# Redesigning a small binder for a Deinococcus acyltransferase

Our target was an acyltransferase from Deinococcus, or possibly one domain of it: MSRVKFLAAQRLIAQLPATRMFEQKRQLLRWAGVQVGGGTRIHSGAHFDTAHVVLGEDIWIGGGVFIGGNPGAPVVIEDNVDIAPRVMIITGSHEVGGATRRAGPGFSKGVTIGRGSWLGAGSLVMPGVTLGPGSIVAAGSVVTKDVPPNSLVAGVPARLVRALEE

We began with this 76-residue minibinder: SDSFRRALGDFLKIPKEVLAIFRNSGGDSDERILRVVDIFQEFLRRNRDFFDSDDDDEEVEIFFNIFFFVLFFLLS

The two are predicted to dock like this:
Amino acid sequence: MSRVKFLAAQRLIAQLPATRMFEQKRQLLRWAGVQVGGGTRIHSGAHFDTAHVVLGEDIWIGGGVFIGGNPGAPVVIEDNVDIAPRVMIITGSHEVGGATRRAGPGFSKGVTIGRGSWLGAGSLVMPGVTLGPGSIVAAGSVVTKDVPPNSLVAGVPARLVRALEE
Amino acid sequence: SDSFRRALGDFLKIPKEVLAIFRNSGGDSDERILRVVDIFQEFLRRNRDFFDSDDDDEEVEIFFNIFFFVLFFLLS
Repeated sequence: MSRVKFLAAQRLIAQLPATRMFEQKRQLLRWAGVQVGGGTRIHSGAHFDTAHVVLGEDIWIGGGVFIGGNPGAPVVIEDNVDIAPRVMIITGSHEVGGATRRAGPGFSKGVTIGRGSWLGAGSLVMPGVTLGPGSIVAAGSVVTKDVPPNSLVAGVPARLVRALEE
Repeated sequence: SDSFRRALGDFLKIPKEVLAIFRNSGGDSDERILRVVDIFQEFLRRNRDFFDSDDDDEEVEIFFNIFFFVLFFLLS
């Protein structure tokens, strides 16, 4: 997967109209080696930090969204997921180090956003999280642990609020 | 419209600009990709009013289909 193709694709997408030309945005990502399903709509203000992302069908990705990904630790976003503005999905972190440098050894863990889920504006998904299908992350929440299917979670750190209908 | 005519004029200059890149490049494919993208990025920036127009969707779609075809042809 060419880093130059990916950087080029993202530079061009950023220049396209914010909420139009979605097929062209998909084709630019595919040219760069990113799997993108049909119907997926990407705001030009969304940022993909790397090409290690897999996008299903009929996704919405809002403006100001940050999607990470690393080799062996991708972000997988399944079909029918809605990602509201300024959501952040990260795959990299650090172990807690000593007092001279608290950001210790780095690690990467992938993230999976299950089909049909809705990530509320400004929420954060931490490395290694699997968000079960049909779940909702309330705006501003920080998801640090896996979320079961059909669940509404909220808070910092996010906690189960209630189960959702099938 | 004035924005359409400007966009067309700017777009027609791109093949000449790209040929100059290929003549001057030492075969570095990454450098050529980035330089071609710079040209297309500048074109999009200069013609944002045309591409952001609400009432020219058909013209914008045709233009971008040609734009996309030319871009990938030149980068192949």

The site was a largely helical stretch near the target's N terminus. The binder's second helix ran along target residues V4, A8, R11, L12, Q15 and L16, and its third lay against M21, Q24, Q27, L28 and W31. The turn between them met R20, in a target loop.

All the structures and outcomes here came from computer prediction, and none was checked experimentally. Each trial altered the parent sequence, meaning the best design up to that point, and was compared with it.

## Around the target's loop

The first trial was F64L, in the binder's third helix, where the phenylalanine had rested against target L16, M21 and Q24. For predicted binding, the replacement was inconsequential, and the parent stayed. Leucine reached only M21, and binder Q41 lost its hydrogen bond to the backbone of target R11. A smaller hydrophobic side chain was apparently enough here.

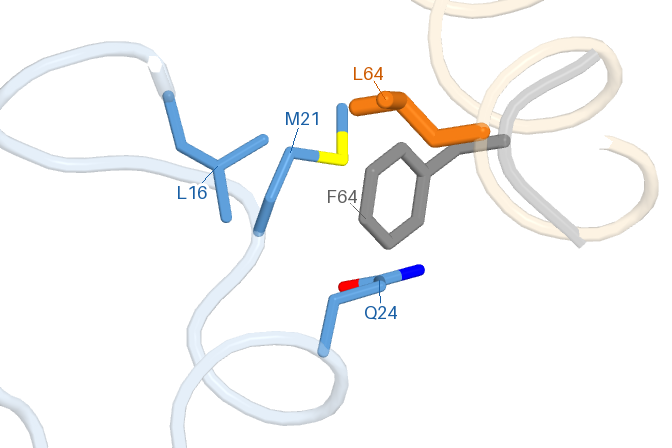
F64L beside target L16, M21 and Q24, with the old side chain in gray, the new one in orange and target residues in blue. Dashes in these pictures mark polar contacts in a single prediction; the discussion ignores those that don't recur across predictions.

Next came S53D+D57L, in the binder's connecting loop. S53 had made a backbone hydrogen bond to target R20, and D57 a salt bridge to it. In summary, the prediction was a neutral change, and neither replacement was kept. D53 made no lasting contact, while leucine lay against R20. New packing on target L12, from binder F40 and F67, may have offset the lost polar bonds.

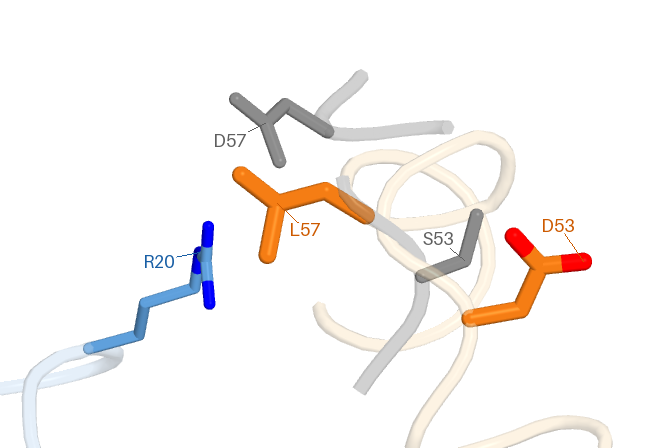
S53D+D57L with target R20.

With V60N, we come to a third-helix valine that had touched target M21. Carrying it, the binder was predicted to bind more strongly, and this became the parent sequence. The asparagine had no stable contact, and binder D57 lost its salt bridge. However, binder F68 now reached M21 and L71 reached target L12, so the benefit may have come from the helix settling differently.

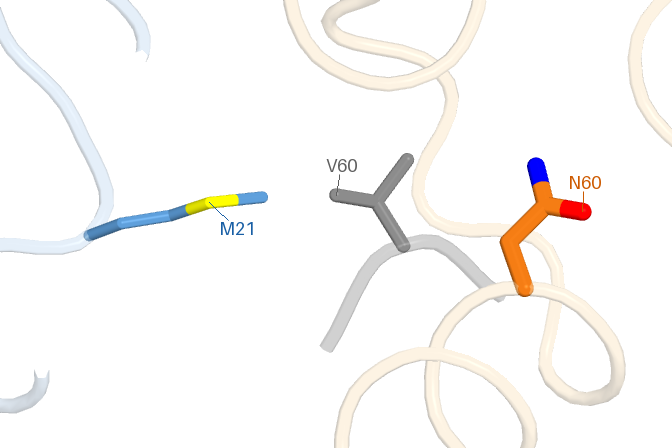
V60N near target M21.

## The faces of the two helices

The following trial was L34Y+F68L. Binder L34 had touched target V4, and F68 had covered L16, M21 and Q24. With both introduced, what we saw in the model was looser binding. Tyrosine still met V4, but L68 shifted to Q24, Q27 and L28. Uncovering the hydrophobic L16 and M21 could have been costly, though the two replacements were not separated.

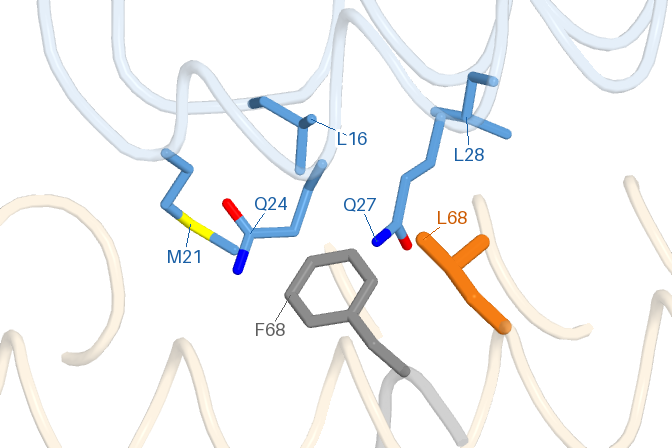
F68L among target L16, M21, Q24, Q27 and L28.

F72S replaced a third-helix ring that had lain on target Q27 and L28. For predicted binding, this was very harmful. Serine only grazed target W31, and binder F68 and L71 lost their newly gained contacts with M21 and L12. A small polar group presumably could not fill the ring's space or hold the helix in position.

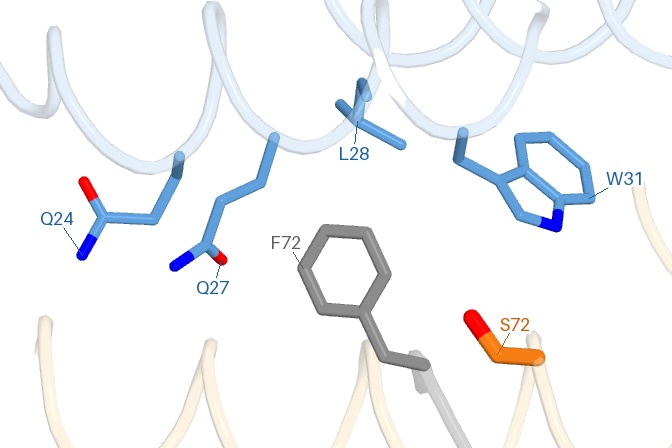
F72S with target Q24, Q27, L28 and W31.

Then came V37T+F68Y. In the second helix, V37 had sat on target A8 and L12, while F68 had its patch of L16, M21 and Q24. The computed verdict was a setback. Threonine kept the valine's partners and added R11, but tyrosine found no steady hold. Both replacements brought a hydroxyl to a greasy surface, where shedding water is costly, so either could have contributed.

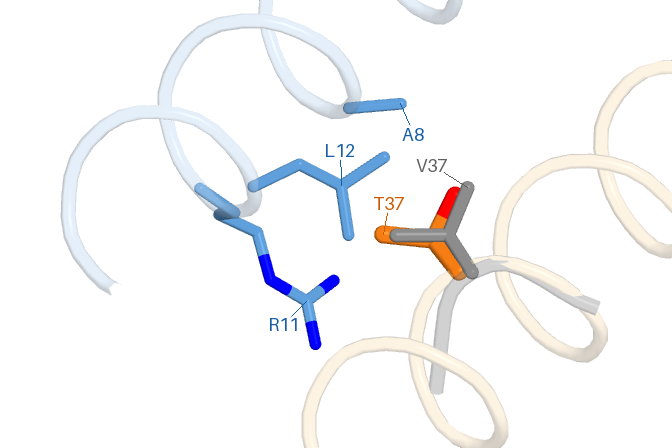
V37T against target A8, R11 and L12.

F40H altered a second-helix residue that had only brushed target L12. Carrying it, the binder was probably far weaker than its parent, according to the prediction. No reliable bound arrangement emerged. So light a contact hardly explains that, and the phenylalanine may instead have supported the binder's own hydrophobic core.

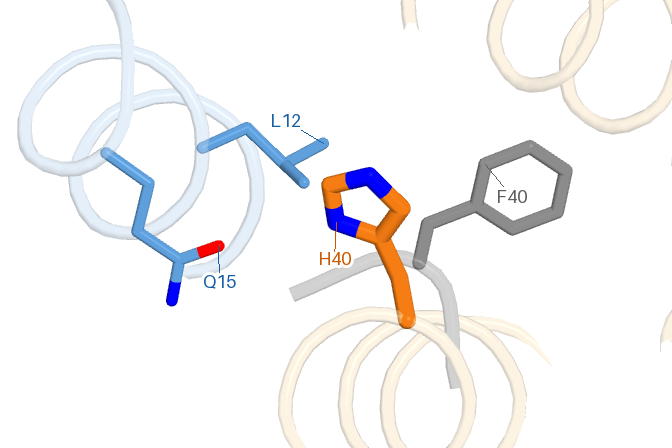
F40H near target L12 and Q15.

## The turn and the ends of the helices

At the end of the binder's second helix came D52G, where the aspartate had hydrogen-bonded through its backbone to target R20. On introducing it, we saw much looser modelled binding. Glycine made no persistent contact, and binder L71 left target L12. Glycine has the same backbone bonding groups, so its flexibility was the likelier problem, perhaps fraying the helix end.

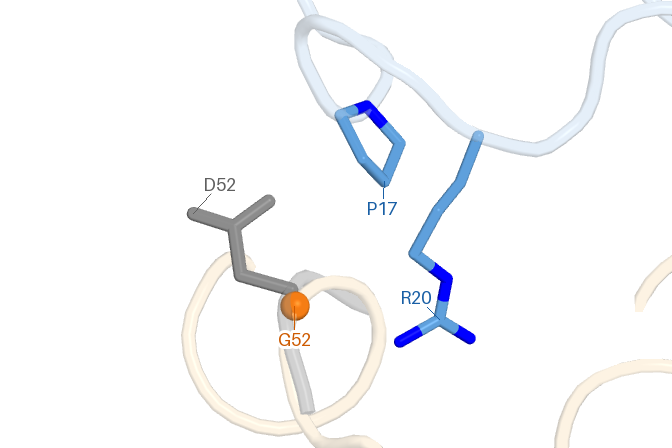
D52G beside target P17 and R20.

F72Y took us back to the binder's ring on target Q27 and L28. Its predicted effect on binding was severely harmful. Tyrosine moved to target W31, and, as with serine, the F68 contact with M21 and the L71 contact with L12 disappeared. Aromatic character alone was evidently insufficient, and the position seemed to need a large side chain without a polar tip.

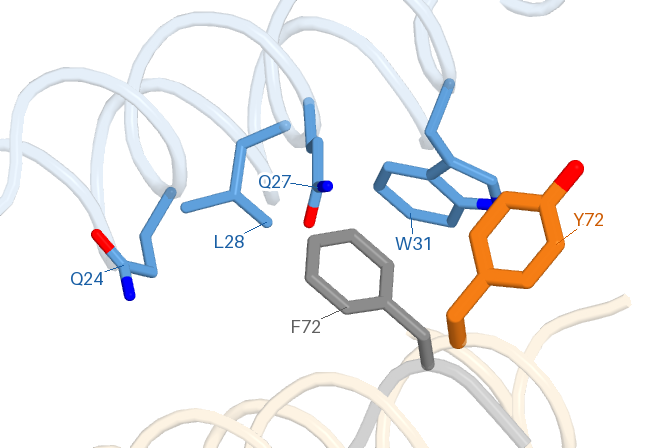
F72Y with target Q24, Q27, L28 and W31.

Next was D54P+F72S, pairing a binder loop residue that had no regular contact with that same ring on target Q27 and L28. Overall, this was a predicted setback. Proline lay against target R20, while serine again just skimmed W31. The loss was milder than with F72S alone, suggesting that proline compensated in part, perhaps by stiffening the loop.

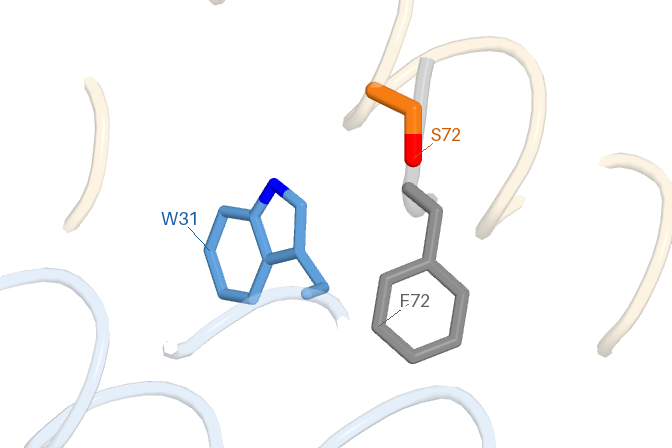
F72S near target W31, with the old binder laid onto the new pose.

D30E lengthened an acidic residue early in the second helix, which had touched target V4. With it, the binder was expected to be weaker than the parent sequence. Glutamate still touched V4, and binder F68 gained target L28. These contacts did not explain the decline.

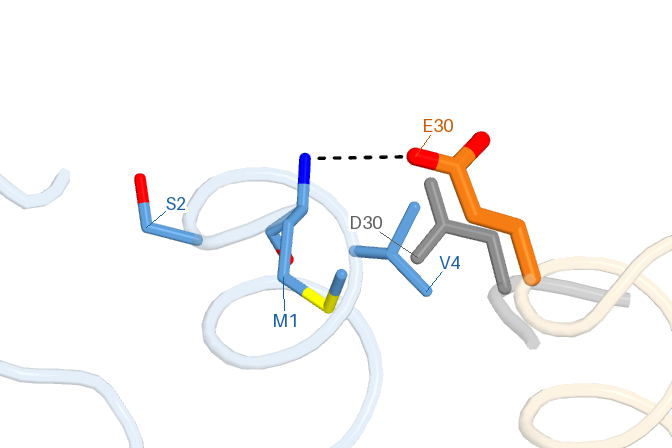
D30E beside target M1, S2 and V4.

## Around the target's L12

L71A shortened the third-helix leucine that had reached target L12. What the model showed was far looser binding. The binder could no longer be placed with confidence. Alanine was probably too short to bridge to L12, leaving a gap in the hydrophobic center of the interface.

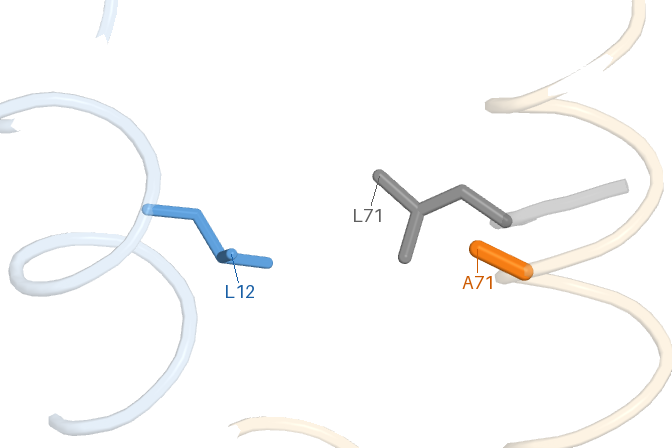
L71A opposite target L12.

V37I+F68Y revisited the binder's valine on target A8 and L12 and its ring on L16, M21 and Q24. For computed binding, the pair was very harmful. There was no trustworthy pose to inspect. Since F68Y had fared less badly alongside threonine, isoleucine's extra carbon may have crowded the space by A8.

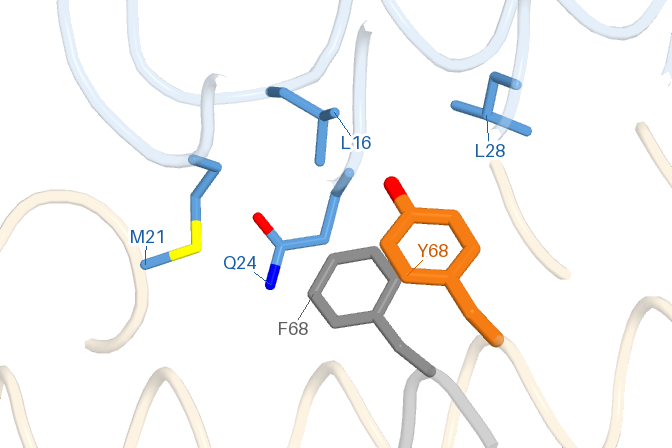
F68Y among target L16, M21, Q24 and L28.

In D38N+L71W, binder D38 had formed a salt bridge with target R11, and L71 had contacted L12. The result was a major predicted setback. Again, the binder's placement was uncertain. Asparagine removed a complementary charge and tryptophan added considerable bulk, and either might have been responsible.

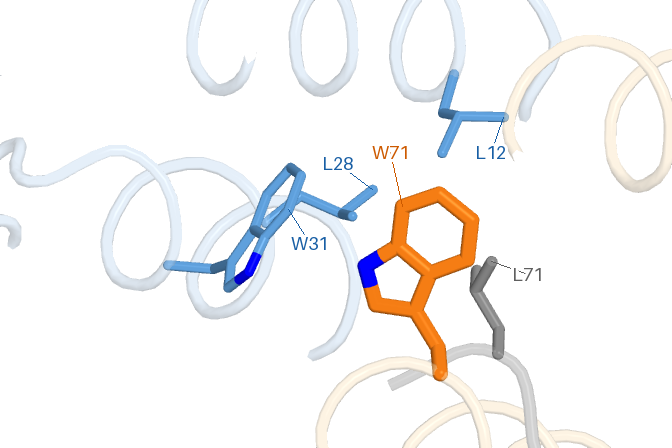
L71W with target L12, L28 and W31.

## The rim and the second helix

E61Q neutralized a third-helix glutamate that had no consistent contact with the target. Carrying it, the binder was predicted to be stronger, and it became the new parent, with V60N retained. Glutamine made no such contact either, so the interface offered no direct explanation. Easing repulsion within this acidic stretch of the binder was one possibility.

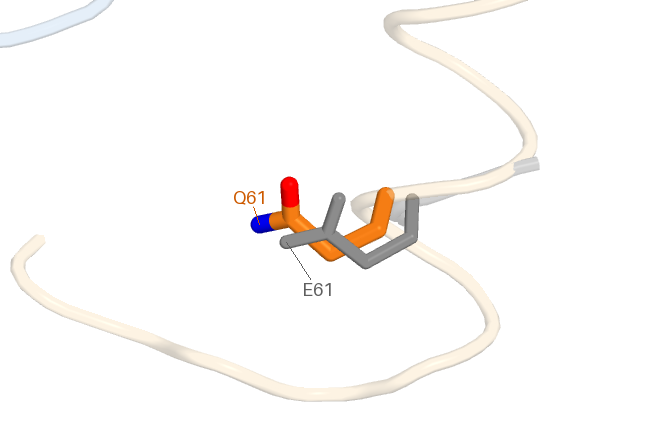
E61Q, with no target residue close enough to be drawn.

Then we had V37H+F51Q. Binder V37 had by now touched target A8, R11 and L12, while F51 had lain on M21 and made a backbone hydrogen bond to R20. Introducing the pair gave much looser predicted binding. No dependable complex was obtained. Both replacements put polar groups where hydrophobic ones had packed, a plausible cause, although their shares remained unknown.

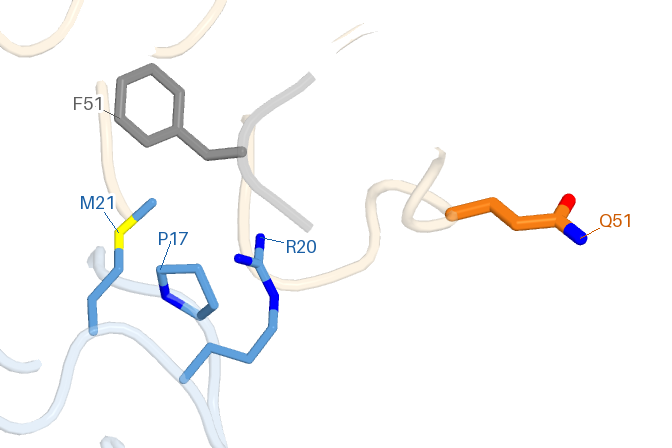
F51Q near target P17, R20 and M21, with the variant laid onto the earlier design's pose.

I39L+Q41I changed two second-helix residues. I39 had no steady partner on the target, whereas Q41 had packed against target R11 and hydrogen-bonded to it, including to its backbone. For modelled binding, the pair was beneficial, and both entered the parent sequence. L39 stayed out of contact, while I41 spread across R11, L12 and Q15. Broader nonpolar packing may have outweighed the lost hydrogen bonds, though leucine could also have helped by favoring the helix.

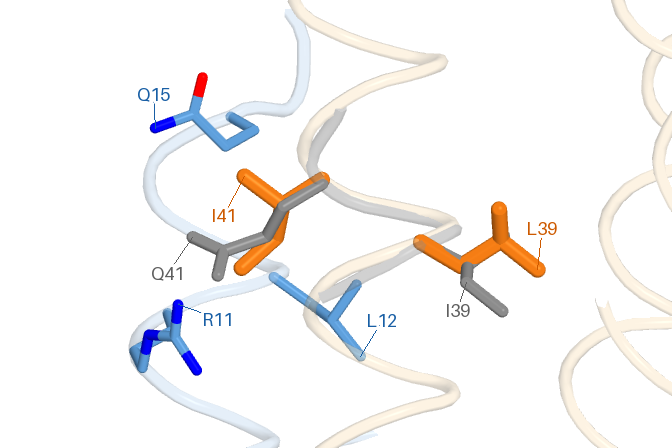
I39L+Q41I with target R11, L12 and Q15.

V37Q changed, on its own, the binder's valine on target A8 and L12. In the prediction it was a setback, so the parent stayed. Glutamine touched A8 and R11 but not L12, and binder L71 lost L12 too. Consistent with the other replacements here, the spot seemed to suit a side chain both compact and nonpolar.

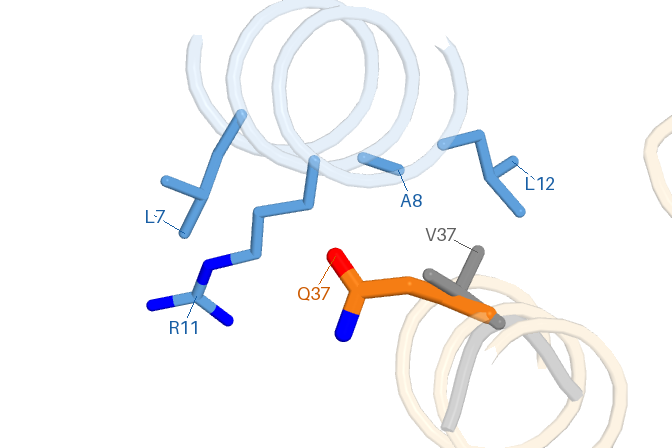
V37Q among target L7, A8, R11 and L12.

## What the target wants

The best design carried I39L+Q41I+V60N+E61Q and was predicted to bind far better than the starting one, with a confidently modelled interface: SDSFRRALGDFLKIPKEVLAIFRNSGGDSDERILRVVDLFIEFLRRNRDFFDSDDDDEENQIFFNIFFFVLFFLLS

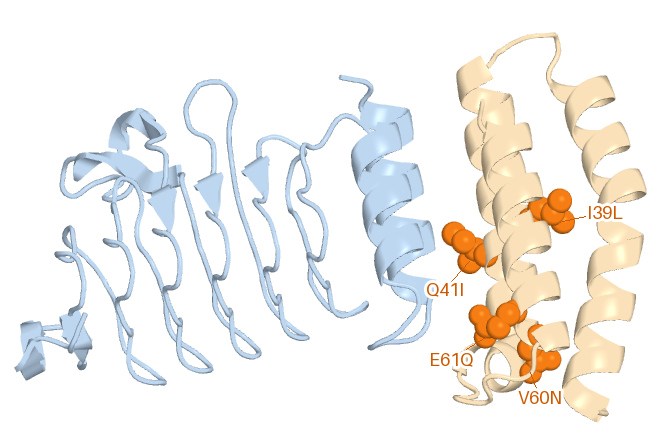
The whole final complex, with the target in pale blue, the binder in pale orange and the side chains that differ from the start as orange spheres.

The predictions favored hydrophobic packing around target L12, with a compact valine at binder position 37, leucine at 71 and isoleucine at 41, the last tested only together with L39. They favored phenylalanine at 72 against target Q27 and L28, and, on evidence from paired replacements, at 68 against L16, M21 and Q24. Position 64 accepted leucine, while 40 did much better as phenylalanine than as histidine.

Around that center, the best model retained binder D38 paired with target R11, R48 bonded to Q15, F51 on M21, and backbone bonds from the turn to R20. Binder I33 and L75 covered target W31, though they were never varied. At the rim, the predictions preferred aspartate at 30 and neutral amides at 60 and 61. They argued against glycine at 52, shortening L71, enlarging V37, and adding polar groups to the side chains that covered the target's hydrophobic center.